User: My target is an SMP-30/Gluconolactonase/LRE-like region domain-containing protein from Halomonas, possibly just one domain of it.

Target: MKRLADIGISNGLAFSPDRRWLYHTDSLSRQILRYAFDVGSGTLGKGESWVDLERLGLPGVPDGAAVDSEGCYWSALYGGGRIVRFSSGGELLAEHPVPCPHPTMVAFGGPDLRTLFITTATQHLDAAGKARWPMAGSLLEMKVGVAGLAEPAFGRV

Starting nanobody: QVQLQESGGGLVQAGGSLRLSCAASGTLFRINSMGWYRQAPGKEREFVATITSDGMTLYADSVKGRFTISRDNAKNTVYLQMNSLKPEDTAVYYCAVYEYRSRRSPDVEEYWGQGTQVTVSS

The two are predicted to dock like this:
């Protein structure tokens, strides 16, 4: 049995709302993995490939992520120029363009948790890329029709 | 081939308002964003505002609170409502459309209009 501590630091780490599922992103394989999580024992089941961006024909690599109150997984596609939303069953529900090739992380916030905040990177852009994408590196925000979850606190707050 | 036609520019007194529009003609497959850039004489082109195909908006700090970008998806038209205009807003305003090259590519093709002059007198 695998424990939560055995995963270490990983991109796209998020629990389902009921904490029965833990997701994490494997950027190198371009997959999102899913583990059954036993809340009582704190143990993880065997990880499985839940979403495979190559099979779905999506660009970039999955980076930061967050789960909303309906159990949907939102993923920043680094080098893919978009945020994507997957159902709890791994079905692609939406692709949201961003005006930058490198979204890195998403998080829900605002008073009603209905604002999606998106971080973006500039560090792989040359001068032509920065001229094309002048808002790269900015914090972006998008109003959404679904509330997020409060960020879980691992060992603080 | 995609062509962009800007309209709505002109001369206005400081404190006044103008509304720019930009209509895209031709076949657009998957739009990333549409937006506005501006260039004053002797200066580099600078970002003004952008709106993604599903409504995310971004503004340069210099226009935030005064300008509002919007779009009509059915007409592939983007609008820029410019209020509280200042002499430093004087520039040629260019419409830009960024379209994904394909679903599997992160790259975009850029389409630019010919520009429309906005002149704000003191």
């Amino acid at each position: 049995m695998k424990r939560l501590a055995d995963i270490g630091i990983s991109n796209g780490l998020a629990f389902s709302p009921d904490r029965r599922w833990l997701y994490h992103t494997d950027s190198l394989s371009r997959q999102i993995l899913r583990y059954a999580f036993d809340v009582g024992s704190g143990t993880l089941g065997k990880g499985e490939s839940w979403v495979d961006l190559e099979r779905l024909g999506l660009p970039g690599v999955p980076d930061g992520a967050a789960v909303d109150s309906e159990g949907c997984y939102w993923s920043a596609l680094y080098g893919g120029g978009r945020i994507v939303r997957f159902s709890s069953g791994g079905e692609l529900l939406a692709e949201h363009p961003v005006p930058c090739p490198h979204p890195t992380m998403v998080a829900f916030g605002g008073p009603d948790l209905r604002t999606l905040f998106i971080t973006t990177a500039t560090q792989h852009l040359d001068a032509a890329g920065k001229a094309r994408w002048p808002m790269a590196g900015s914090l972006l925000e998008m109003k959404v029709g679904v509330a997020g979850l409060a960020e879980p606190a691992f060992g603080r707050v | 081939q995609v062509q962009l036609q800007e309209s709505g520019g002109g001369l206005v007194q400081a404190g006044g308002s103008l509304r720019l529009s930009c209509a895209a003609s031709g076949t657009l497959f998957r739009i990333n964003s549409m937006g506005w850039y501006r260039q004053a004489p002797g200066k580099e082109r600078e970002f003004v505002a952008t709106i993604t195909s599903d409504g995310m908006t971004l503004y340069a700090d210099s226009v935030k609170g005064r300008f509002t970008i919007s779009r009509d998806n059915a007409k592939n038209t983007v609008y820029l409502q410019m209020n509280s205009l200042k002499p430093e807003d004087t520039a040629v305003y260019y419409c830009a459309v960024y379209e994904y090259r394909s679903r599997r590519s992160p790259d975009v093709e850029e389409y630019w209009g010919q520009g429309t002059q906005v002149t704000v007198s003191s």

How does this binder sit?

Advisor: All structures and changes in binding here are computed, not measured. Numbering runs sequentially along each chain, without an antibody scheme.

The binder's CDR2 loop lies against target H96, P97, P99, M135, L140 and M142, while its framework residues Y37 and F47 meet target P134. In CDR3, Y98, V108 and E110 gather around target R132 and W133, Y100 hydrogen-bonds to the backbone of target G81, and R103 and R104 form salt bridges with target E95 and E54, respectively.

User: What happens with T to K at position 52 and Y to R at position 59?

Advisor: The pair brings a large predicted loss, so the start remains the reference, the best design so far. Binder T52 rests on target P97, while binder Y59 has no steady contact. A long, charged lysine may fit poorly against the proline, but the variant has no reliable pose to confirm that.

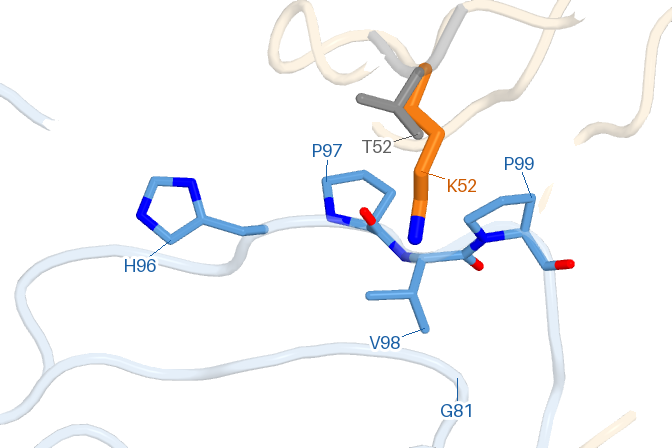
T to K at position 52, overlaid on the earlier pose, with the old side chain gray, the new one orange and target residues including H96, P97 and V98 blue. Throughout, dashed lines are the polar contacts of just the one model drawn; a bond that most other predictions lack is treated as absent in the text.

User: And M to F at position 56, L to A at 58, Y to F at 98 and R to E at 101?

Advisor: These are predicted to improve binding, and all enter the reference. Binder F56 keeps target L140 and trades M142 for P99, while the smaller A58 retains only target M135. The ring may take over packing that the leucine gives up. Binder F98 still meets target R132 and W133, and position 101, previously free, grazes target P59 and G60.

The pose also shifts: binder Y37 gains a hydrogen bond to the backbone of target R132, and Y100 leaves target R82 and P97 for P59. No single substitution can take the credit.

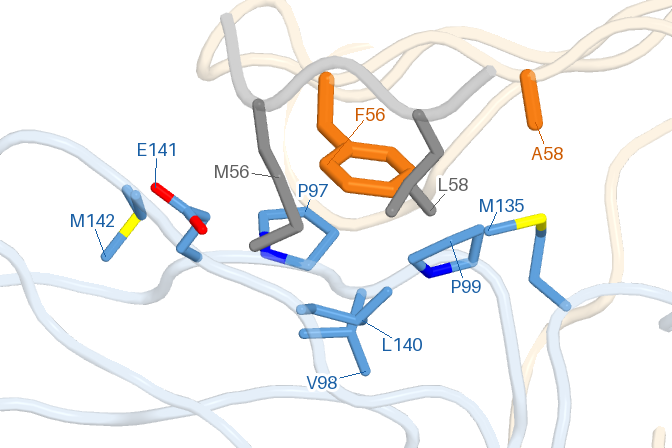
M to F at position 56 and L to A at 58, near target P99, M135 and L140.

User: What about Y to F at position 100 with P to A at 106?

Advisor: This is predicted to weaken binding greatly, leaving no dependable pose. In the reference, binder Y100 lies against target P59, G80, G81 and P101, whereas P106 only brushes target H124. The tyrosine's hydroxyl or the proline's rigidity could matter.

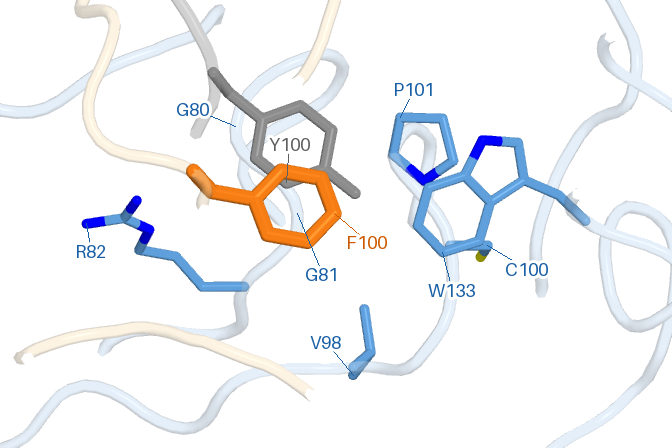
Y to F at position 100, near target G80, G81 and P101.

User: How about F to I at position 98, Y to F at 100 and R to L at 103?

Advisor: The predicted loss is large, and the new contacts are uncertain. Besides altering binder Y100, the trial removes a ring from target R132 and W133 and the charge that pairs with target E54. Each could contribute.

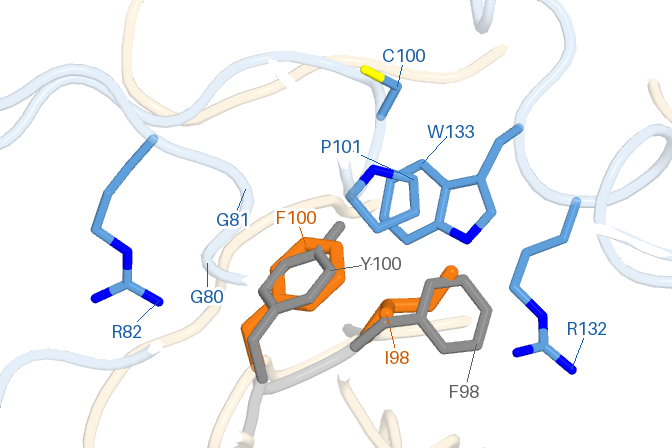
Y to F at position 100 and F to I at 98, near target G81, R132 and W133.

User: And Y to Q at position 100 with S to N at 102?

Advisor: This variant is predicted to bind far more weakly and cannot be placed with confidence. Binder S102 only skims the target around R30 and L58, so the likelier cause is that glutamine lacks tyrosine's broad face for covering the target's glycines and prolines.

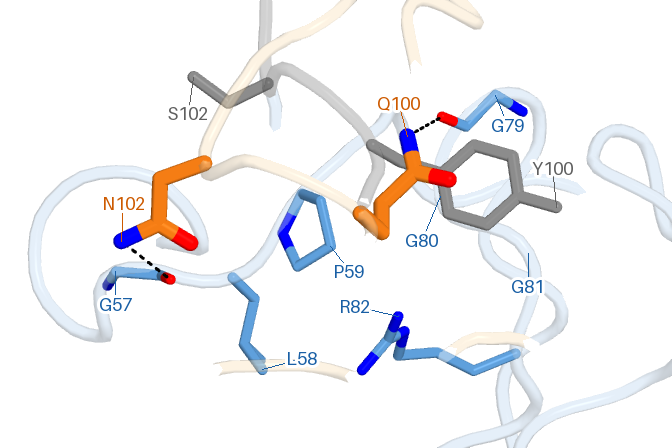
Y to Q at position 100 and S to N at 102, near target L58, P59 and G80.

User: What follows from I to V at position 31, S to Y at 53 and R to L at 103?

Advisor: They are predicted to destabilize the complex severely. Binder I31 and S53 sit lightly against target P97, and R103 pairs with target E54. Crowding by tyrosine or the missing salt bridge might explain it, though no clear pose emerges.

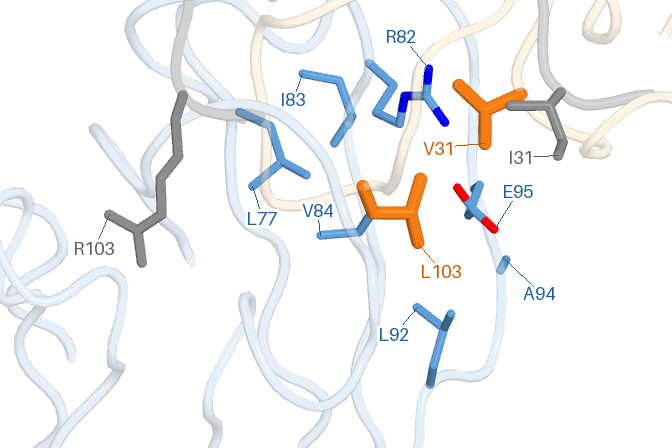
R to L at position 103 and I to V at 31, overlaid on the earlier pose with target R82, L92 and E95.

User: What about S to D at position 33, T to A at 52, S to T at 53 and Y to V at 100?

Advisor: A large loss is predicted, with the placement unresolved. Binder T52 covers target P97, V98 and P99, which the two serines only graze. Shrinking both T52 and Y100 plausibly strips packing from separate patches.

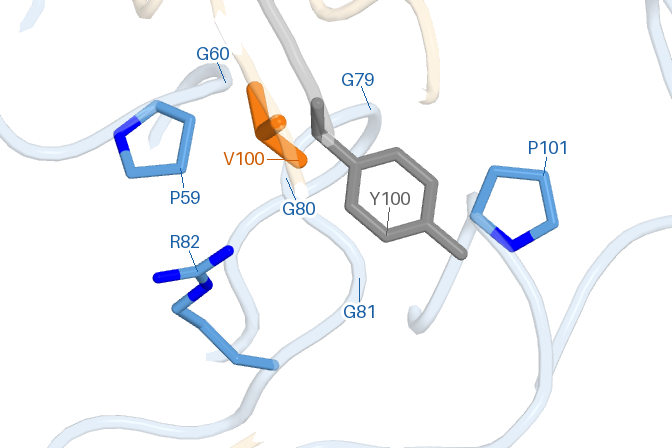
Y to V at position 100, overlaid on the earlier pose with target P59, G80 and P101.

User: And D to S at position 54, E to R at 101 and R to S at 104?

Advisor: This set is predicted to strengthen binding and becomes the reference. Binder D54 hydrogen-bonds to target H96; S54 still rests on that histidine but bonds to the backbone of target P97, as binder T52 now does too. The smaller serine may let CDR2 settle against this strand, although it is not tested alone. Binder position 101 still only grazes target P59 and G60, and 104 has no steady contact either way.

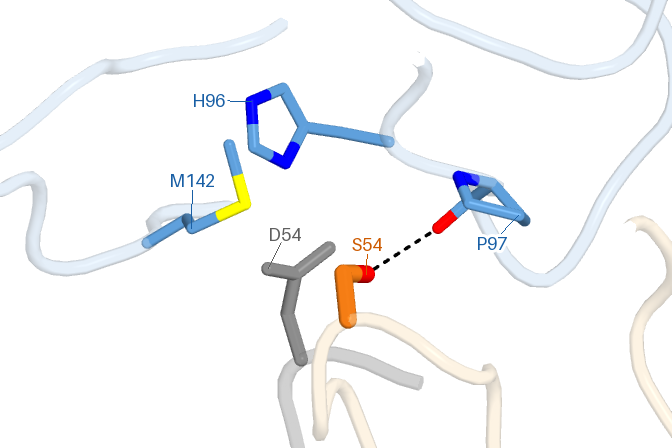
D to S at position 54, near target H96, P97 and M142.

User: How do F to R at position 98, Y to L at 100 and R to V at 103 fare?

Advisor: They are predicted to impair binding heavily, and no trustworthy pose results. Binder R103 makes only glancing contact in this reference, so suspicion falls on the lost rings. An arginine at 98 might also be repelled by target R132.

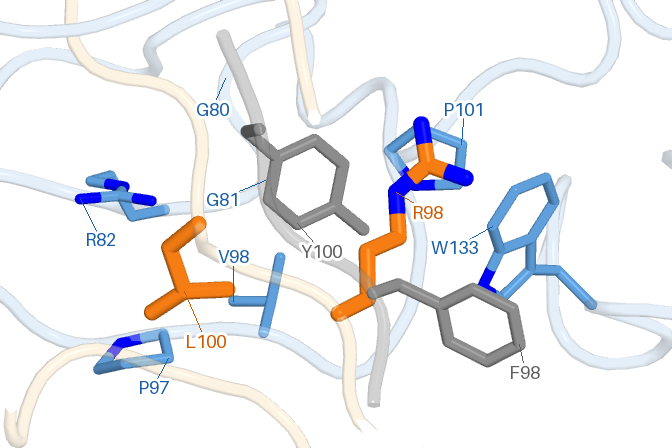
Y to L at position 100 and F to R at 98, overlaid on the earlier pose with target G81, P101 and W133.

User: What about N to Y at position 32, S to D at 53 and S to A at 54?

Advisor: The result is a large predicted loss, with no settled placement. Alanine lacks the hydroxyl of binder S54, which may cost the bond to target P97. Binder N32 and S53 only brush target R82 and P97, respectively, but added bulk or charge there could also hurt.

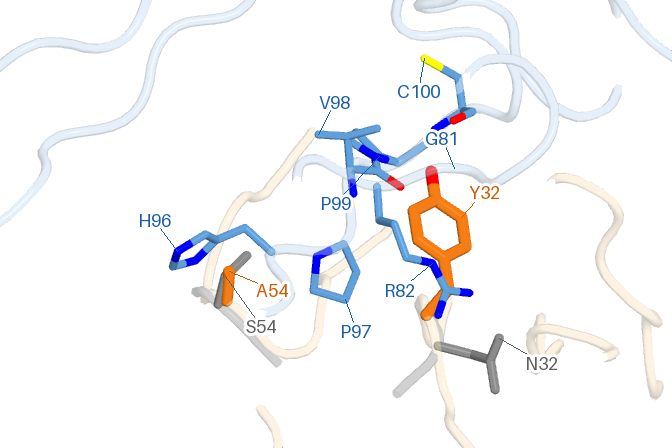
N to Y at position 32 and S to A at 54, overlaid on the earlier pose with target R82, H96 and P97.

User: And S to D at position 54, A to F at 58, R to P at 101 and E to Q at 110?

Advisor: Binding is predicted to weaken sharply. The pose is uncertain, but phenylalanine may crowd target M135, proline may distort CDR3, and glutamine cannot keep the salt bridge to target R132. Aspartate at 54 appears in earlier references, so it seems an unlikely sole cause.

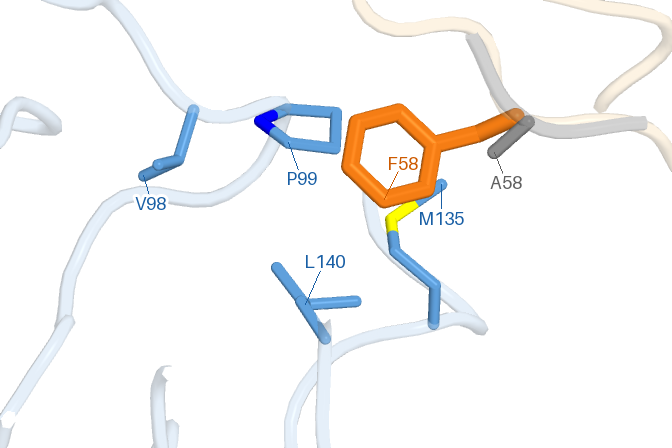
A to F at position 58, overlaid on the earlier pose with target P99, M135 and L140.

User: What of N to Q at position 32, T to S at 50, S to R at 54 and F to M at 98?

Advisor: This design is predicted to bind much more weakly, without a convincing pose. Binder N32 and T50 hardly touch the target. More plausibly, arginine is too large for serine's place by target H96, or methionine replaces the ring against target R132 and W133 poorly.

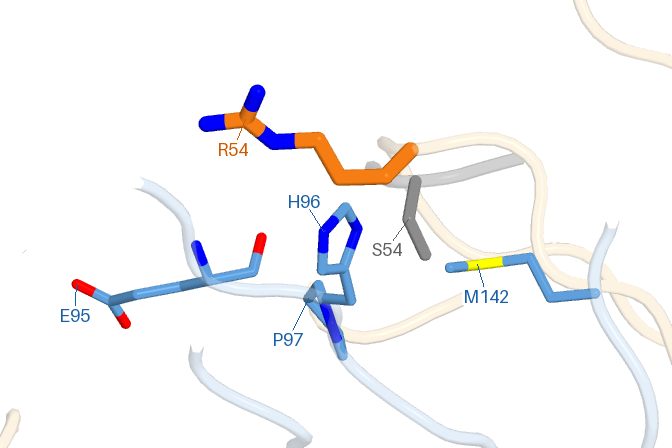
S to R at position 54, near target E95, H96 and P97.

User: How about I to Q at position 31 with V to I at 108?

Advisor: The pair gives a predicted gain and joins the reference. Binder I108 keeps valine's contact with target W133 and also reaches target P101, suggesting that the extra carbon fills a gap. Binder Q31 stays peripheral, brushing target E95 as well as R82 and P97, and Y100 gains contact with target G79. The packing offers the clearer explanation, but neither substitution is isolated.

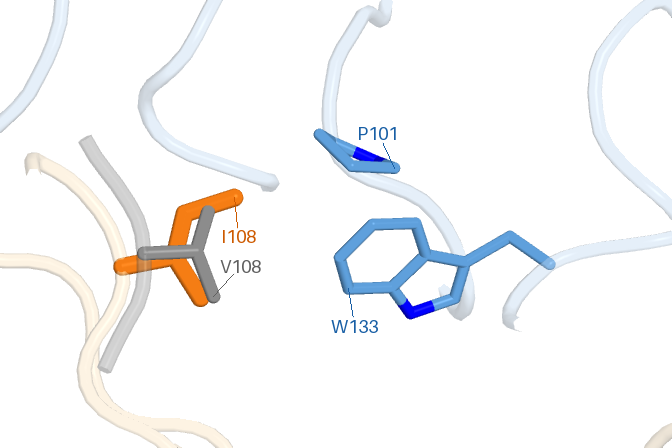
V to I at position 108, near target P101 and W133.

User: And Q to I at position 31, F to M at 56, F to I at 98 and E to D at 99?

Advisor: Together they are predicted to destabilize the complex greatly. In the reference, binder F56 spans target V98, P99, L140, E141 and M142, and F98 meets target R132 and W133. Binder Q31 and E99 make little or no contact, so losing the rings is the likelier cause, though the new arrangement is unclear.

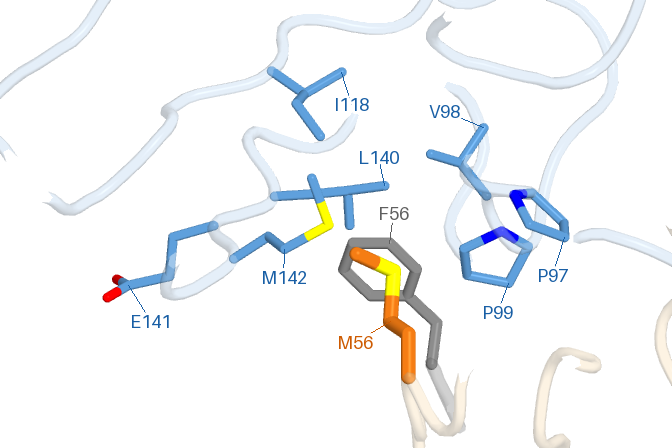
F to M at position 56, near target P99, L140 and M142.

User: What happens with S to R at position 53, A to M at 58, Y to K at 100 and E to D at 110?

Advisor: There is a large predicted loss and no reliable geometry. Lysine may suit the uncharged patch under binder Y100 poorly, and the shorter aspartate may not reach target R132. The other substitutions add bulk beside target P97 and M135.

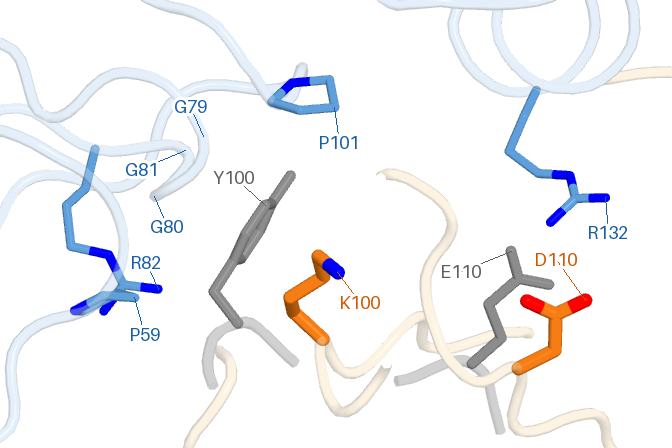
Y to K at position 100 and E to D at 110, overlaid on the earlier pose with target G80, P101 and R132.

User: And S to N at position 53, S to E at 102, R to D at 103 and E to D at 110?

Advisor: These are predicted to impair binding severely, leaving the pose in doubt. In this reference, binder S102 hydrogen-bonds to target R30 and the backbone of target L58, while R103 pairs with target E54 despite lying near the positive R30. Acidic replacements could disrupt those bonds and repel E54, and shortening binder E110 may add to the cost.

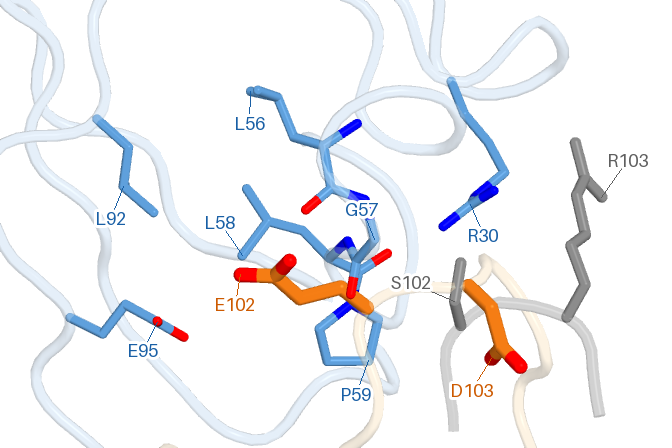
S to E at position 102 and R to D at 103, overlaid on the earlier pose with target R30, G57 and L58.

User: What about F to E at position 29 with F to K at 56?

Advisor: Much weaker binding is predicted, with no firm placement. Lysine would bring a charge to the largely nonpolar patch under binder F56. Binder F29 has no steady target contact, so contacts cannot explain any part it plays.

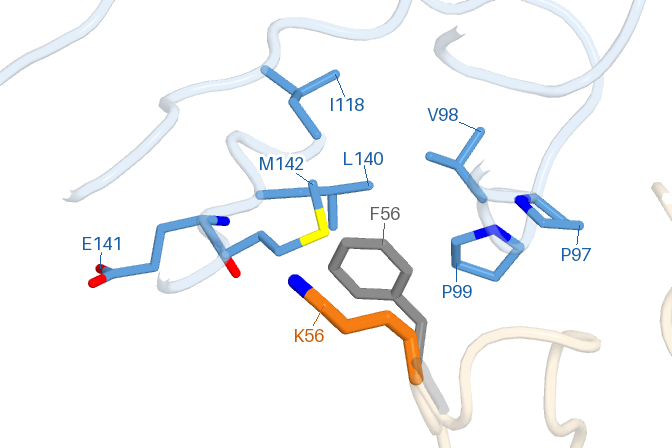
F to K at position 56, overlaid on the earlier pose with target P99, L140 and M142.

User: And Q to I at position 31, T to S at 52, Y to F at 100 and E to D at 110?

Advisor: The predicted loss is large, and the new contacts are unresolved. Besides reverting the peripheral position 31, the binder loses a methyl group near target P97, a hydroxyl near the target's glycines, and reach toward target R132. Even small trims may matter at such closely fitted sites.

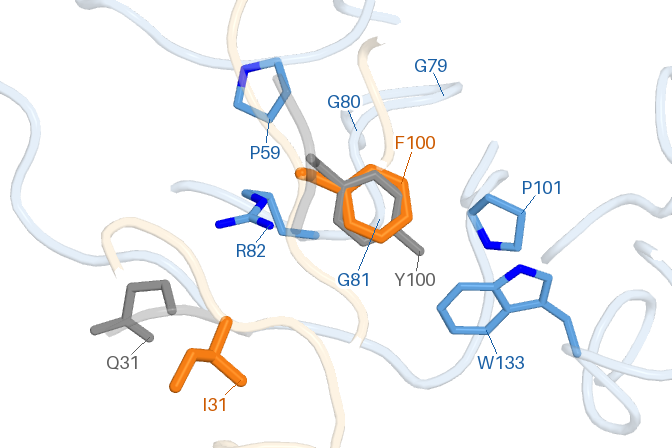
Y to F at position 100 and Q to I at 31, with target P59, G80 and R82.

User: Which design comes out best, and what does this target want?

Advisor: The best design is: QVQLQESGGGLVQAGGSLRLSCAASGTLFRQNSMGWYRQAPGKEREFVATITSSGFTAYADSVKGRFTISRDNAKNTVYLQMNSLKPEDTAVYYCAVFEYRSRSSPDIEEYWGQGTQVTVSS

It carries I to Q at position 31, D to S at 54, M to F at 56, L to A at 58, Y to F at 98, R to S at 104 and V to I at 108, with position 101 back to arginine. It is predicted to bind far more tightly than the start, with moderate confidence in the modelled interface.

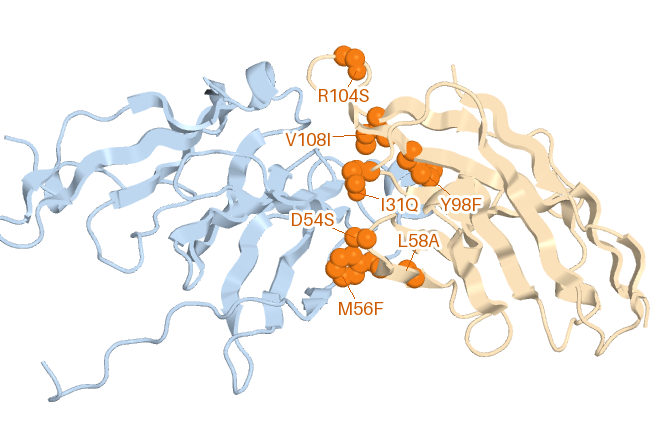
The final complex, with the target pale blue, the binder pale orange and side chains that differ from the start as orange spheres.

Because the substitutions come in groups, preferences at single positions are inferences. In CDR2, the predictions favor small hydrogen-bonding residues, T52 and S54, against the backbone of target P97. They also favor an aromatic F56 over target P99, L140 and M142, paired with a small A58 beside target M135.

Around target R132, W133 and P134, they favor the binder's aromatic Y37, F47, F98 and W112, a nonpolar I108, and glutamate at 110 for the salt bridge. They favor keeping binder Y100 on the target's glycine and proline patch, since every variant replacing it, even with phenylalanine, shows a large predicted loss. Nearby, a small polar S102 and a positive R103 suit target R30 and E54, respectively.

The predictions disfavor combinations that remove the rings at binder positions 56, 98 or 100, add bulk at 52 to 54 or 58, take away the positive charge at 103, or shorten or neutralize E110.